The surface this antibody Fv covered on the CI repressor from Hyphomicrobiales was a small helical patch and its adjoining loops, with exposed backbone, hydrophobic side chains and several basic residues.

Target sequence: MSTEPLPLTLVFKQAGSASELARRLKITPSAVLQWDKVPPTRVLEVERITGVSRHLLRPDIFGARPIEGVSA

Starting Fv: VH: EVQLVQSGAEVKKPGSSVKVSCKASGYTFTDYAISWVRQAPGQGLEWMGEIDPEDGTAYYAQKFQGRVTITADESTSTAYMELSSLRSEDTAVYYCARFPSSYYDDPSYWGQGTLVTVSS VL: NFMLTQPHSVSESPGKTVTISCTRSSGSITDNLVQWYQQRPGSAPTTVIYRSSNRPSGVPDRFSGSIDSSSNSASLTISGLKTEDEADYYCQSVDGDLVEEVFGGGTKLTVL

In silico complex, binder last:
Amino acid sequence: MSTEPLPLTLVFKQAGSASELARRLKITPSAVLQWDKVPPTRVLEVERITGVSRHLLRPDIFGARPIEGVSA
Amino acid sequence: EVQLVQSGAEVKKPGSSVKVSCKASGYTFTDYAISWVRQAPGQGLEWMGEIDPEDGTAYYAQKFQGRVTITADESTSTAYMELSSLRSEDTAVYYCARFPSSYYDDPSYWGQGTLVTVSS
Amino acid sequence: NFMLTQPHSVSESPGKTVTISCTRSSGSITDNLVQWYQQRPGSAPTTVIYRSSNRPSGVPDRFSGSIDSSSNSASLTISGLKTEDEADYYCQSVDGDLVEEVFGGGTKLTVL
Repeated sequence: MSTEPLPLTLVFKQAGSASELARRLKITPSAVLQWDKVPPTRVLEVERITGVSRHLLRPDIFGARPIEGVSA
Repeated sequence: EVQLVQSGAEVKKPGSSVKVSCKASGYTFTDYAISWVRQAPGQGLEWMGEIDPEDGTAYYAQKFQGRVTITADESTSTAYMELSSLRSEDTAVYYCARFPSSYYDDPSYWGQGTLVTVSS
Repeated sequence: NFMLTQPHSVSESPGKTVTISCTRSSGSITDNLVQWYQQRPGSAPTTVIYRSSNRPSGVPDRFSGSIDSSSNSASLTISGLKTEDEADYYCQSVDGDLVEEVFGGGTKLTVL
């Protein structure tokens, strides 16, 4: 079973709640709860708060997750 | 079933304040924020602000900053909106609403509206 | 901040199909959920579409919502129009950067 909202579900779980994430981002809980994707301007801050990779949050902006830690 | 029930209509003089209540039922009150939206006669919907009942944090639209105070009483599952320094342009129907979530498969819910008439 | 632009009015005959557009001025329409509300005169808004394409229980399947990323817009489509569909329709989304709910200006639907 695969769902499109899995990254947001993980984000809320890692933050503790949507309300806690909203407080840390200084935006409303209603705004966070109405995200379909993490907004581009919020991706890096959400990654910092939650540990959820920018590549999982917005692969359309940051590309796919690097495989097995290969680095340049 | 989720319900938002608002206090009754009010007639106010310019310069006074109004406080509208919104009693929530059918869900855990602290799980969702409550927004306030107004609609002047013949006009569209205008967001005023919201309250997070979990910690009492309120958020305000820039237009209303300084005139509106939004609060919640968890013990009665009731949100309040108080608008001060009323003018005739504040004549409107005031709604409370709970907006949907990407986390839950829930629609929006609206209170029945509270007409506030500001007249001299 | 962004705006949501709707046509001021649309009209169509019973049994026909109407589409009401909702265009986002900046940022992507796909970043945030889009809701559609119906408001009959003297009544509170009611939800006909939430989460961009979902219908609440009790809303007929002739109401549908869609997103067009290329035009940065959402659409409400009402097929099989009935006279009871005559109402004002509002789209709504949130500006995640400015922490405000954004409503479209509303569209008056007349069913002739």

The structures and binding outcomes here are all predictions, with no experimental measurements behind them. Numbering is sequential along each chain, and each variant was made from and compared with the baseline, the best design up to that point.

Heavy-chain E50S, in CDR-H2, was flagged for a predicted affinity loss. The glutamate had rested against target T28 and hydrogen-bonded to the side chain and backbone of target S30. Serine could not be placed reliably, and was probably too short to do the same job.

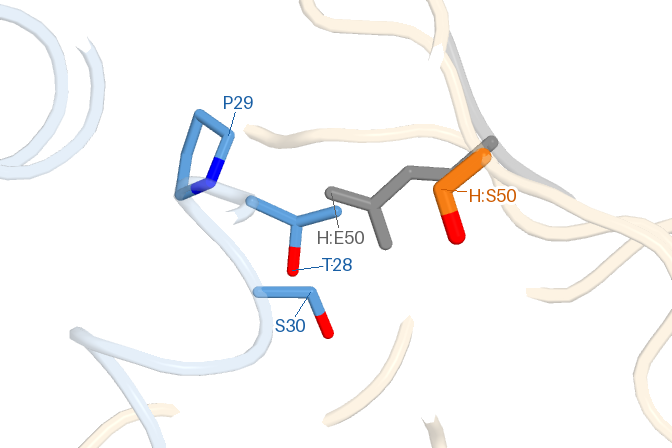
Heavy-chain E50S beside target T28, P29 and S30, with the old side chain gray, the new one orange and the target blue. Only one of the repeated predictions is pictured each time, with dashes for its possible hydrogen bonds; some don't hold up in repeat predictions, and the text doesn't count them.

After light-chain L33S+E101L, the modelled interface was more stable, and this variant became the baseline. In CDR-L1, serine kept the backbone hydrogen bond to target Q34 but shed leucine's packing against target Q34 and D36. In CDR-L3, position 101 traded a hydrogen bond to target Q34 for packing against target S30. This comparison alone could not divide the credit.

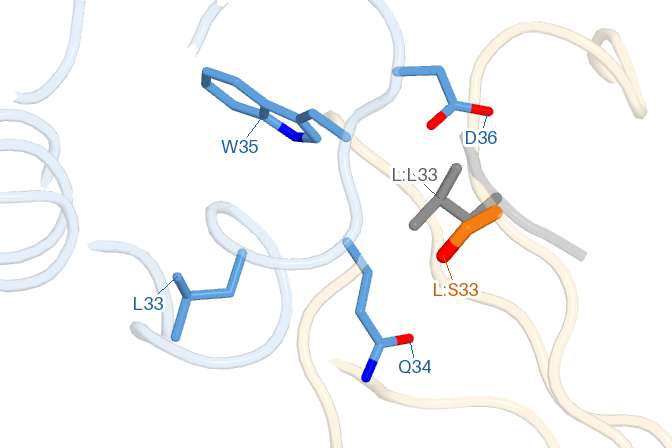
Light-chain L33S beside target L33, Q34, W35 and D36.

The heavy-chain E50Y variant was predicted to bind far less strongly than the baseline. Tyrosine found no clear position in place of the glutamate bonded to target S30. With both a small and a bulky replacement losing, the site seemed to need glutamate's combination of reach and hydrogen-bond acceptors.

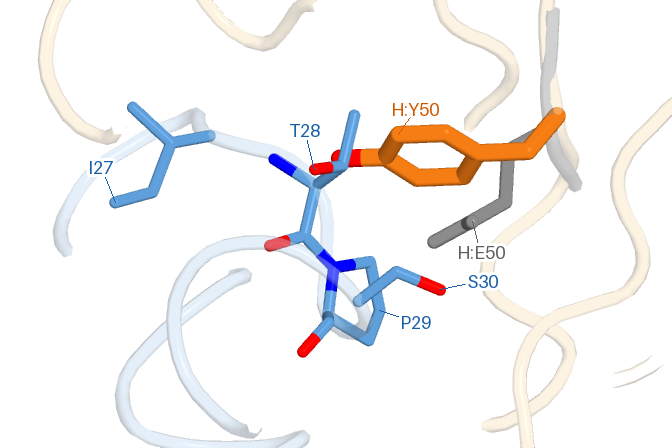
Heavy-chain E50Y laid onto the earlier design's pose, with target I27, T28, P29 and S30.

The Fv bearing heavy-chain Y59K + light-chain L101I was expected to stick far worse than the baseline. The CDR-H2 tyrosine had lain across target I27, T28 and P29 and hydrogen-bonded to the I27 backbone, while the leucine had touched target S30. Neither replacement had a well-defined pose. Losing the broad aromatic contact was a plausible cause, though the isoleucine may have contributed.

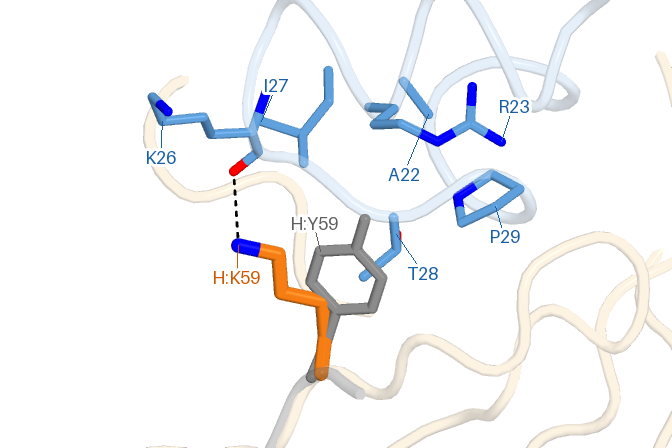
Heavy-chain Y59K near target K26, I27, T28 and P29.

Light-chain G96V, in CDR-L3, came out as a predicted affinity loss. Glycine had only grazed the target, whereas valine packed against target P39 and bonded through its backbone to target R42. These added contacts did not explain the loss.

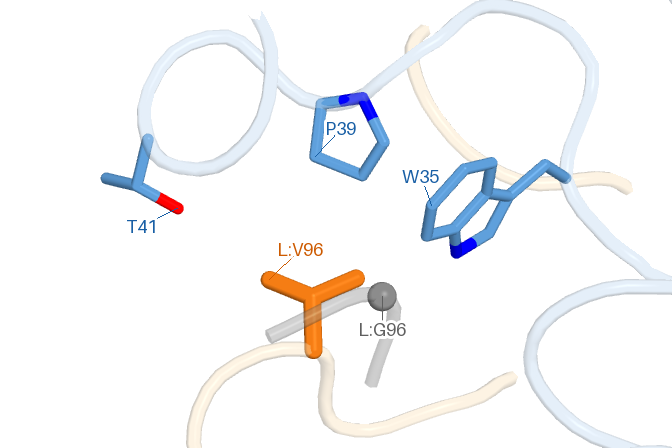
Light-chain G96V near target W35, P39 and T41.

With light-chain G96N, the interface was predicted to be far more stable, and the substitution was carried forward. Asparagine reached target P39, as valine had, but also hydrogen-bonded to target W35. That suggested a compact polar side chain suited this spot better than hydrophobic bulk.

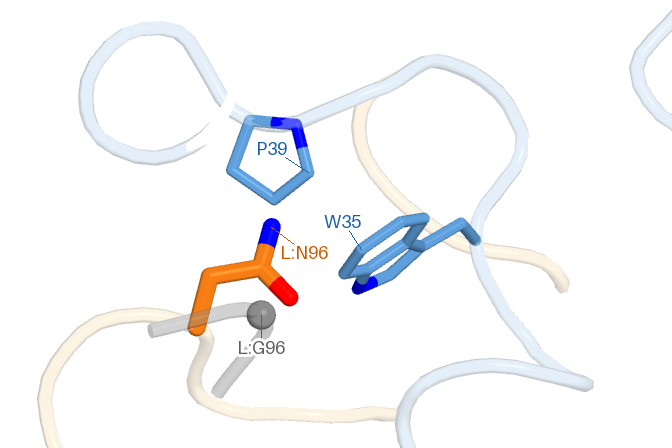
Light-chain G96N near target W35 and P39.

Computed binding for the light-chain L101Y variant was far weaker than for the baseline. Leucine had packed only against target S30, while tyrosine spread over target T28, S30 and A31 and added hydrogen bonds. Elsewhere, light-chain D31 lost its backbone bond to target D36, so fitting the ring may have disturbed CDR-L1.

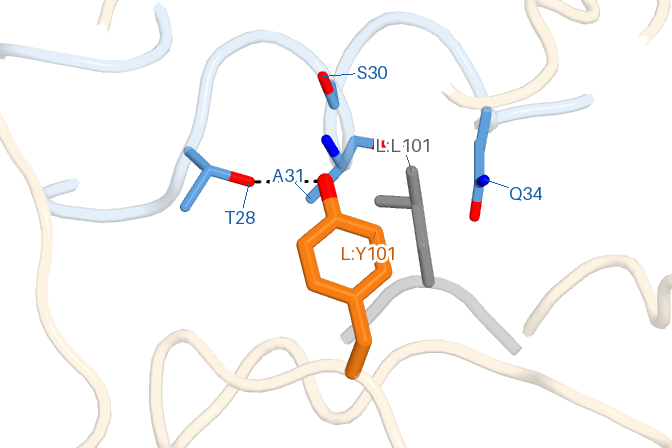
Light-chain L101Y with target T28, S30, A31 and Q34.

The binder carrying light-chain N32A, in CDR-L1, was predicted to hold the target far worse than the baseline. Both residues made only glancing contact, but the neighbouring backbone bond between light-chain D31 and target D36 disappeared. The asparagine may have been supporting the shape of its own loop.

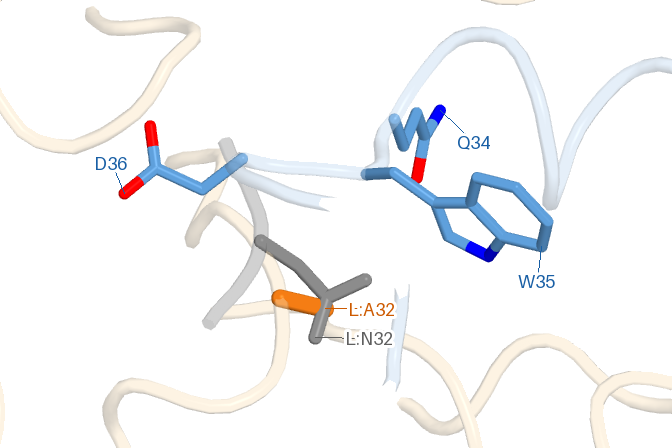
Light-chain N32A beside target Q34, W35 and D36.

Light-chain N32R was flagged for a large predicted affinity loss. Arginine merely brushed target Q34 and D36, forming no salt bridge, and heavy-chain packing against target R23, K26 and P29 diminished. As with alanine, an indirect effect on loop shape seemed likelier than a lost local contact.

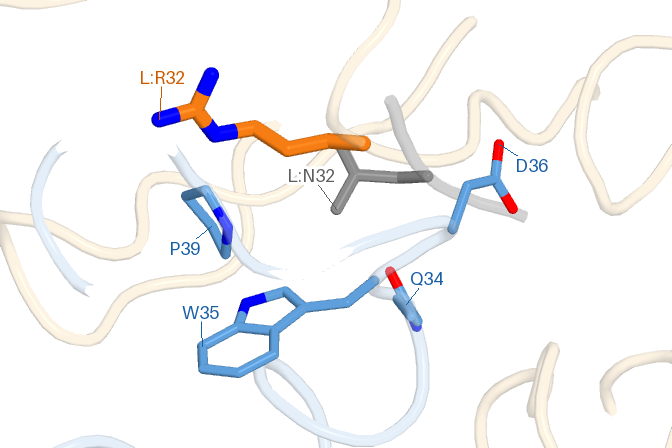
Light-chain N32R beside target Q34, W35, D36 and P39.

The modelled interface after light-chain D31Y+N96Y was far less stable. Tyrosine 31 kept the backbone bond to target D36 and added contacts with target K37, P40 and R58. Tyrosine 96 behaved like the earlier valine, contacting target P39 and R42 without bonding to target W35. That missing bond may have mattered, but neither substitution was tested alone.

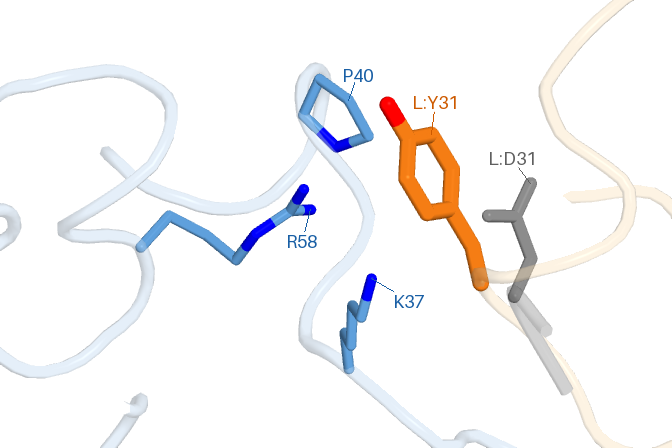
Light-chain D31Y near target K37, P40 and R58.

The light-chain T30E+N96I variant was predicted to bind far less strongly than the baseline. In CDR-L1, glutamate gave up threonine's hydrogen bond to target K37 and scarcely met the lysine despite their opposite charges. Isoleucine stayed against target P39 but lost the bond to target W35. Either change could have been costly.

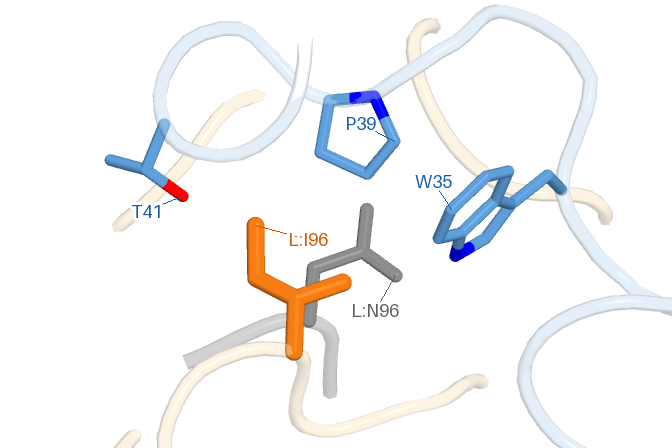
Light-chain N96I near target W35, P39 and T41.

The Fv bearing heavy-chain F99V, in CDR-H3, was expected to stick better than the baseline and replaced it. Phenylalanine had hardly engaged target S30 and Q34, whereas valine packed against target P29 and S30. Light-chain N32 also gained a hydrogen bond to the target Q34 backbone, although some other contacts with target T28 and P29 lapsed. The smaller side chain perhaps let the helix seat better.

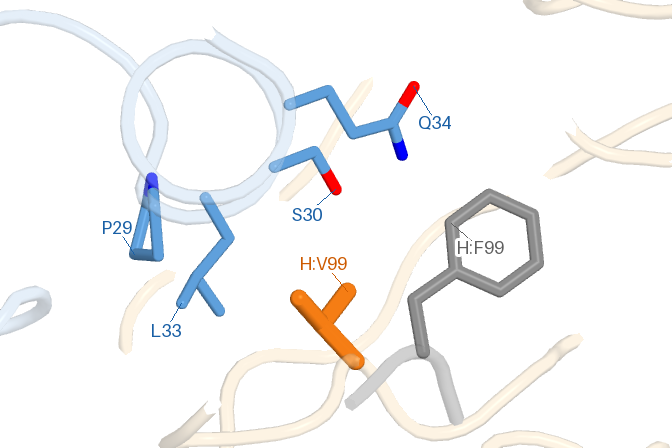
Heavy-chain F99V with target P29, S30, L33 and Q34.

Light-chain N32D registered as a predicted affinity loss. The hydrogen bond to the target Q34 backbone was gone. Aspartate has nearly asparagine's shape but lacks its side-chain hydrogen-bond donor, and its charge may also have been unwelcome near target D36.

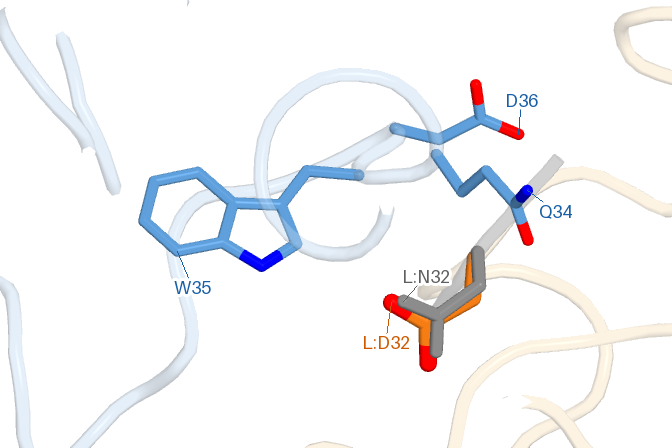
Light-chain N32D beside target Q34, W35 and D36.

After light-chain V99Q+L101E, both in CDR-L3, the computed interface was less stable. Glutamine still packed against target I27, and position 101 only skimmed target S30 and Q34 before and after, so the direct contacts explained little. Nearby, heavy-chain W47 and V99 lost their packing against target T28 and P29, respectively.

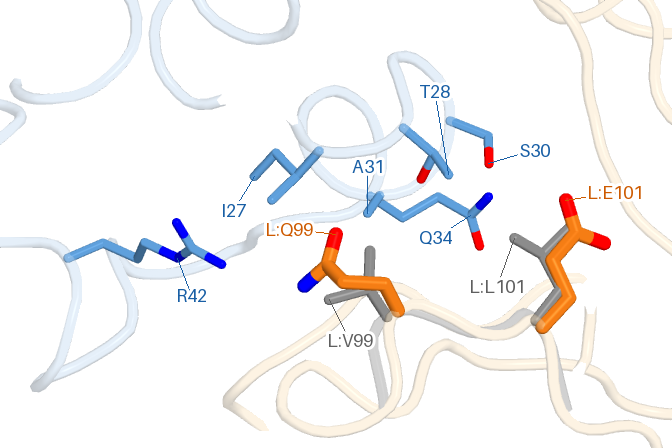
Light-chain V99Q+L101E with target I27, T28, S30, A31, Q34 and R42.

The heavy-chain Y103F variant was predicted to bind about as strongly as the baseline, which stayed in place. This CDR-H3 ring still lay against target F12 and L33, exchanging target T9 for L8. The hydroxyl apparently added little on this hydrophobic patch.

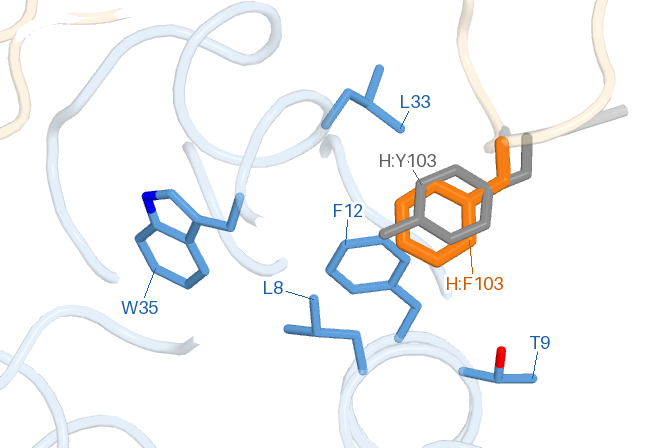
Heavy-chain Y103F with target L8, T9, F12, L33 and W35.

The binder with heavy-chain E54Y + light-chain Q92Y was expected to stick far worse than the baseline. In CDR-H2, tyrosine packed against target R23 as glutamate had. In CDR-L3, tyrosine lost glutamine's hydrogen bond to target Q34 and made no lasting contact, while light-chain N32 also let go of that residue. Disruption around target Q34 was the likelier cause, though the pairing left this unproven.

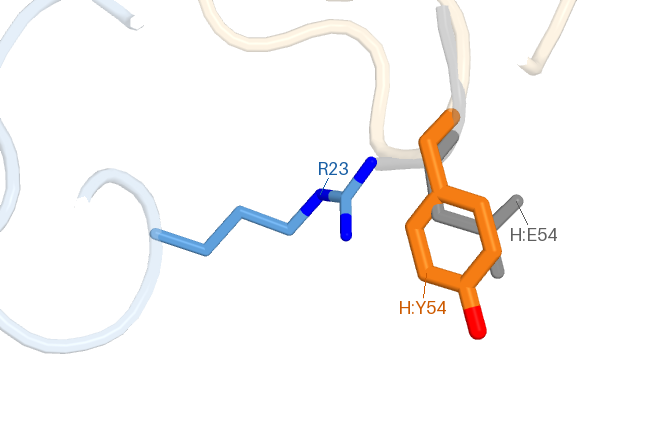
Heavy-chain E54Y beside target R23.

Light-chain S33L, a return to the starting residue, was flagged for a predicted affinity loss. Leucine kept the backbone bond to target Q34 and added packing against target Q34, W35 and D36. However, light-chain N32 lost its bond to the target backbone, and heavy-chain V99 came off target P29. Serine was therefore preferred in its own right here, possibly because it left room for its neighbours.

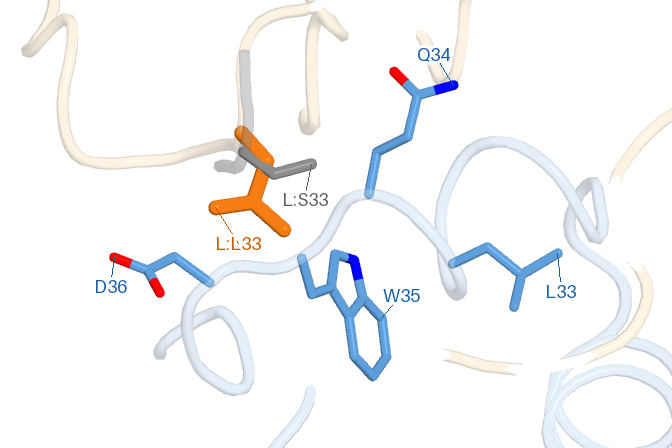
Light-chain S33L beside target L33, Q34, W35 and D36.

The best design overall combined heavy-chain F99V with light-chain L33S+G96N+E101L. It was predicted to bind far better than the start, and its interface was modelled with confidence.

Final Fv: VH: EVQLVQSGAEVKKPGSSVKVSCKASGYTFTDYAISWVRQAPGQGLEWMGEIDPEDGTAYYAQKFQGRVTITADESTSTAYMELSSLRSEDTAVYYCARVPSSYYDDPSYWGQGTLVTVSS VL: NFMLTQPHSVSESPGKTVTISCTRSSGSITDNSVQWYQQRPGSAPTTVIYRSSNRPSGVPDRFSGSIDSSSNSASLTISGLKTEDEADYYCQSVDNDLVELVFGGGTKLTVL

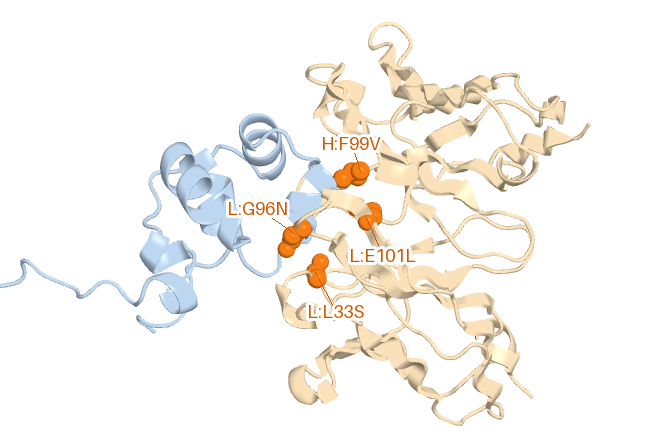
The final complex, with the target pale blue, the binder pale orange and the side chains that differ from the start as orange spheres.

On the heavy-chain side, the predictions favored glutamate at 50 to hydrogen-bond with target S30, a compact valine at 99 against target P29 and S30, and an aromatic ring at 103 over target F12 and L33. Tyrosine at heavy-chain 59, lying along target K26 to T28, also looked worth keeping, although it was only changed as part of a pair.

On the light-chain side, they favored modest polar residues around target Q34 to D36: asparagine at 32, serine at 33 and, less certainly, glutamine at 92. Asparagine at light-chain 96 gave the largest predicted gain, though in the final model it packed against target P39 without the earlier bond to target W35. Leucine at light-chain 101 was clearly preferred to tyrosine.

The predictions argued against tyrosine at heavy-chain 50 or light-chain 101, hydrophobic side chains at light-chain 96, and alanine or a charge at light-chain 32. Extra contact was a poor guide on this target, since several larger side chains touched more of it and still weakened predicted binding.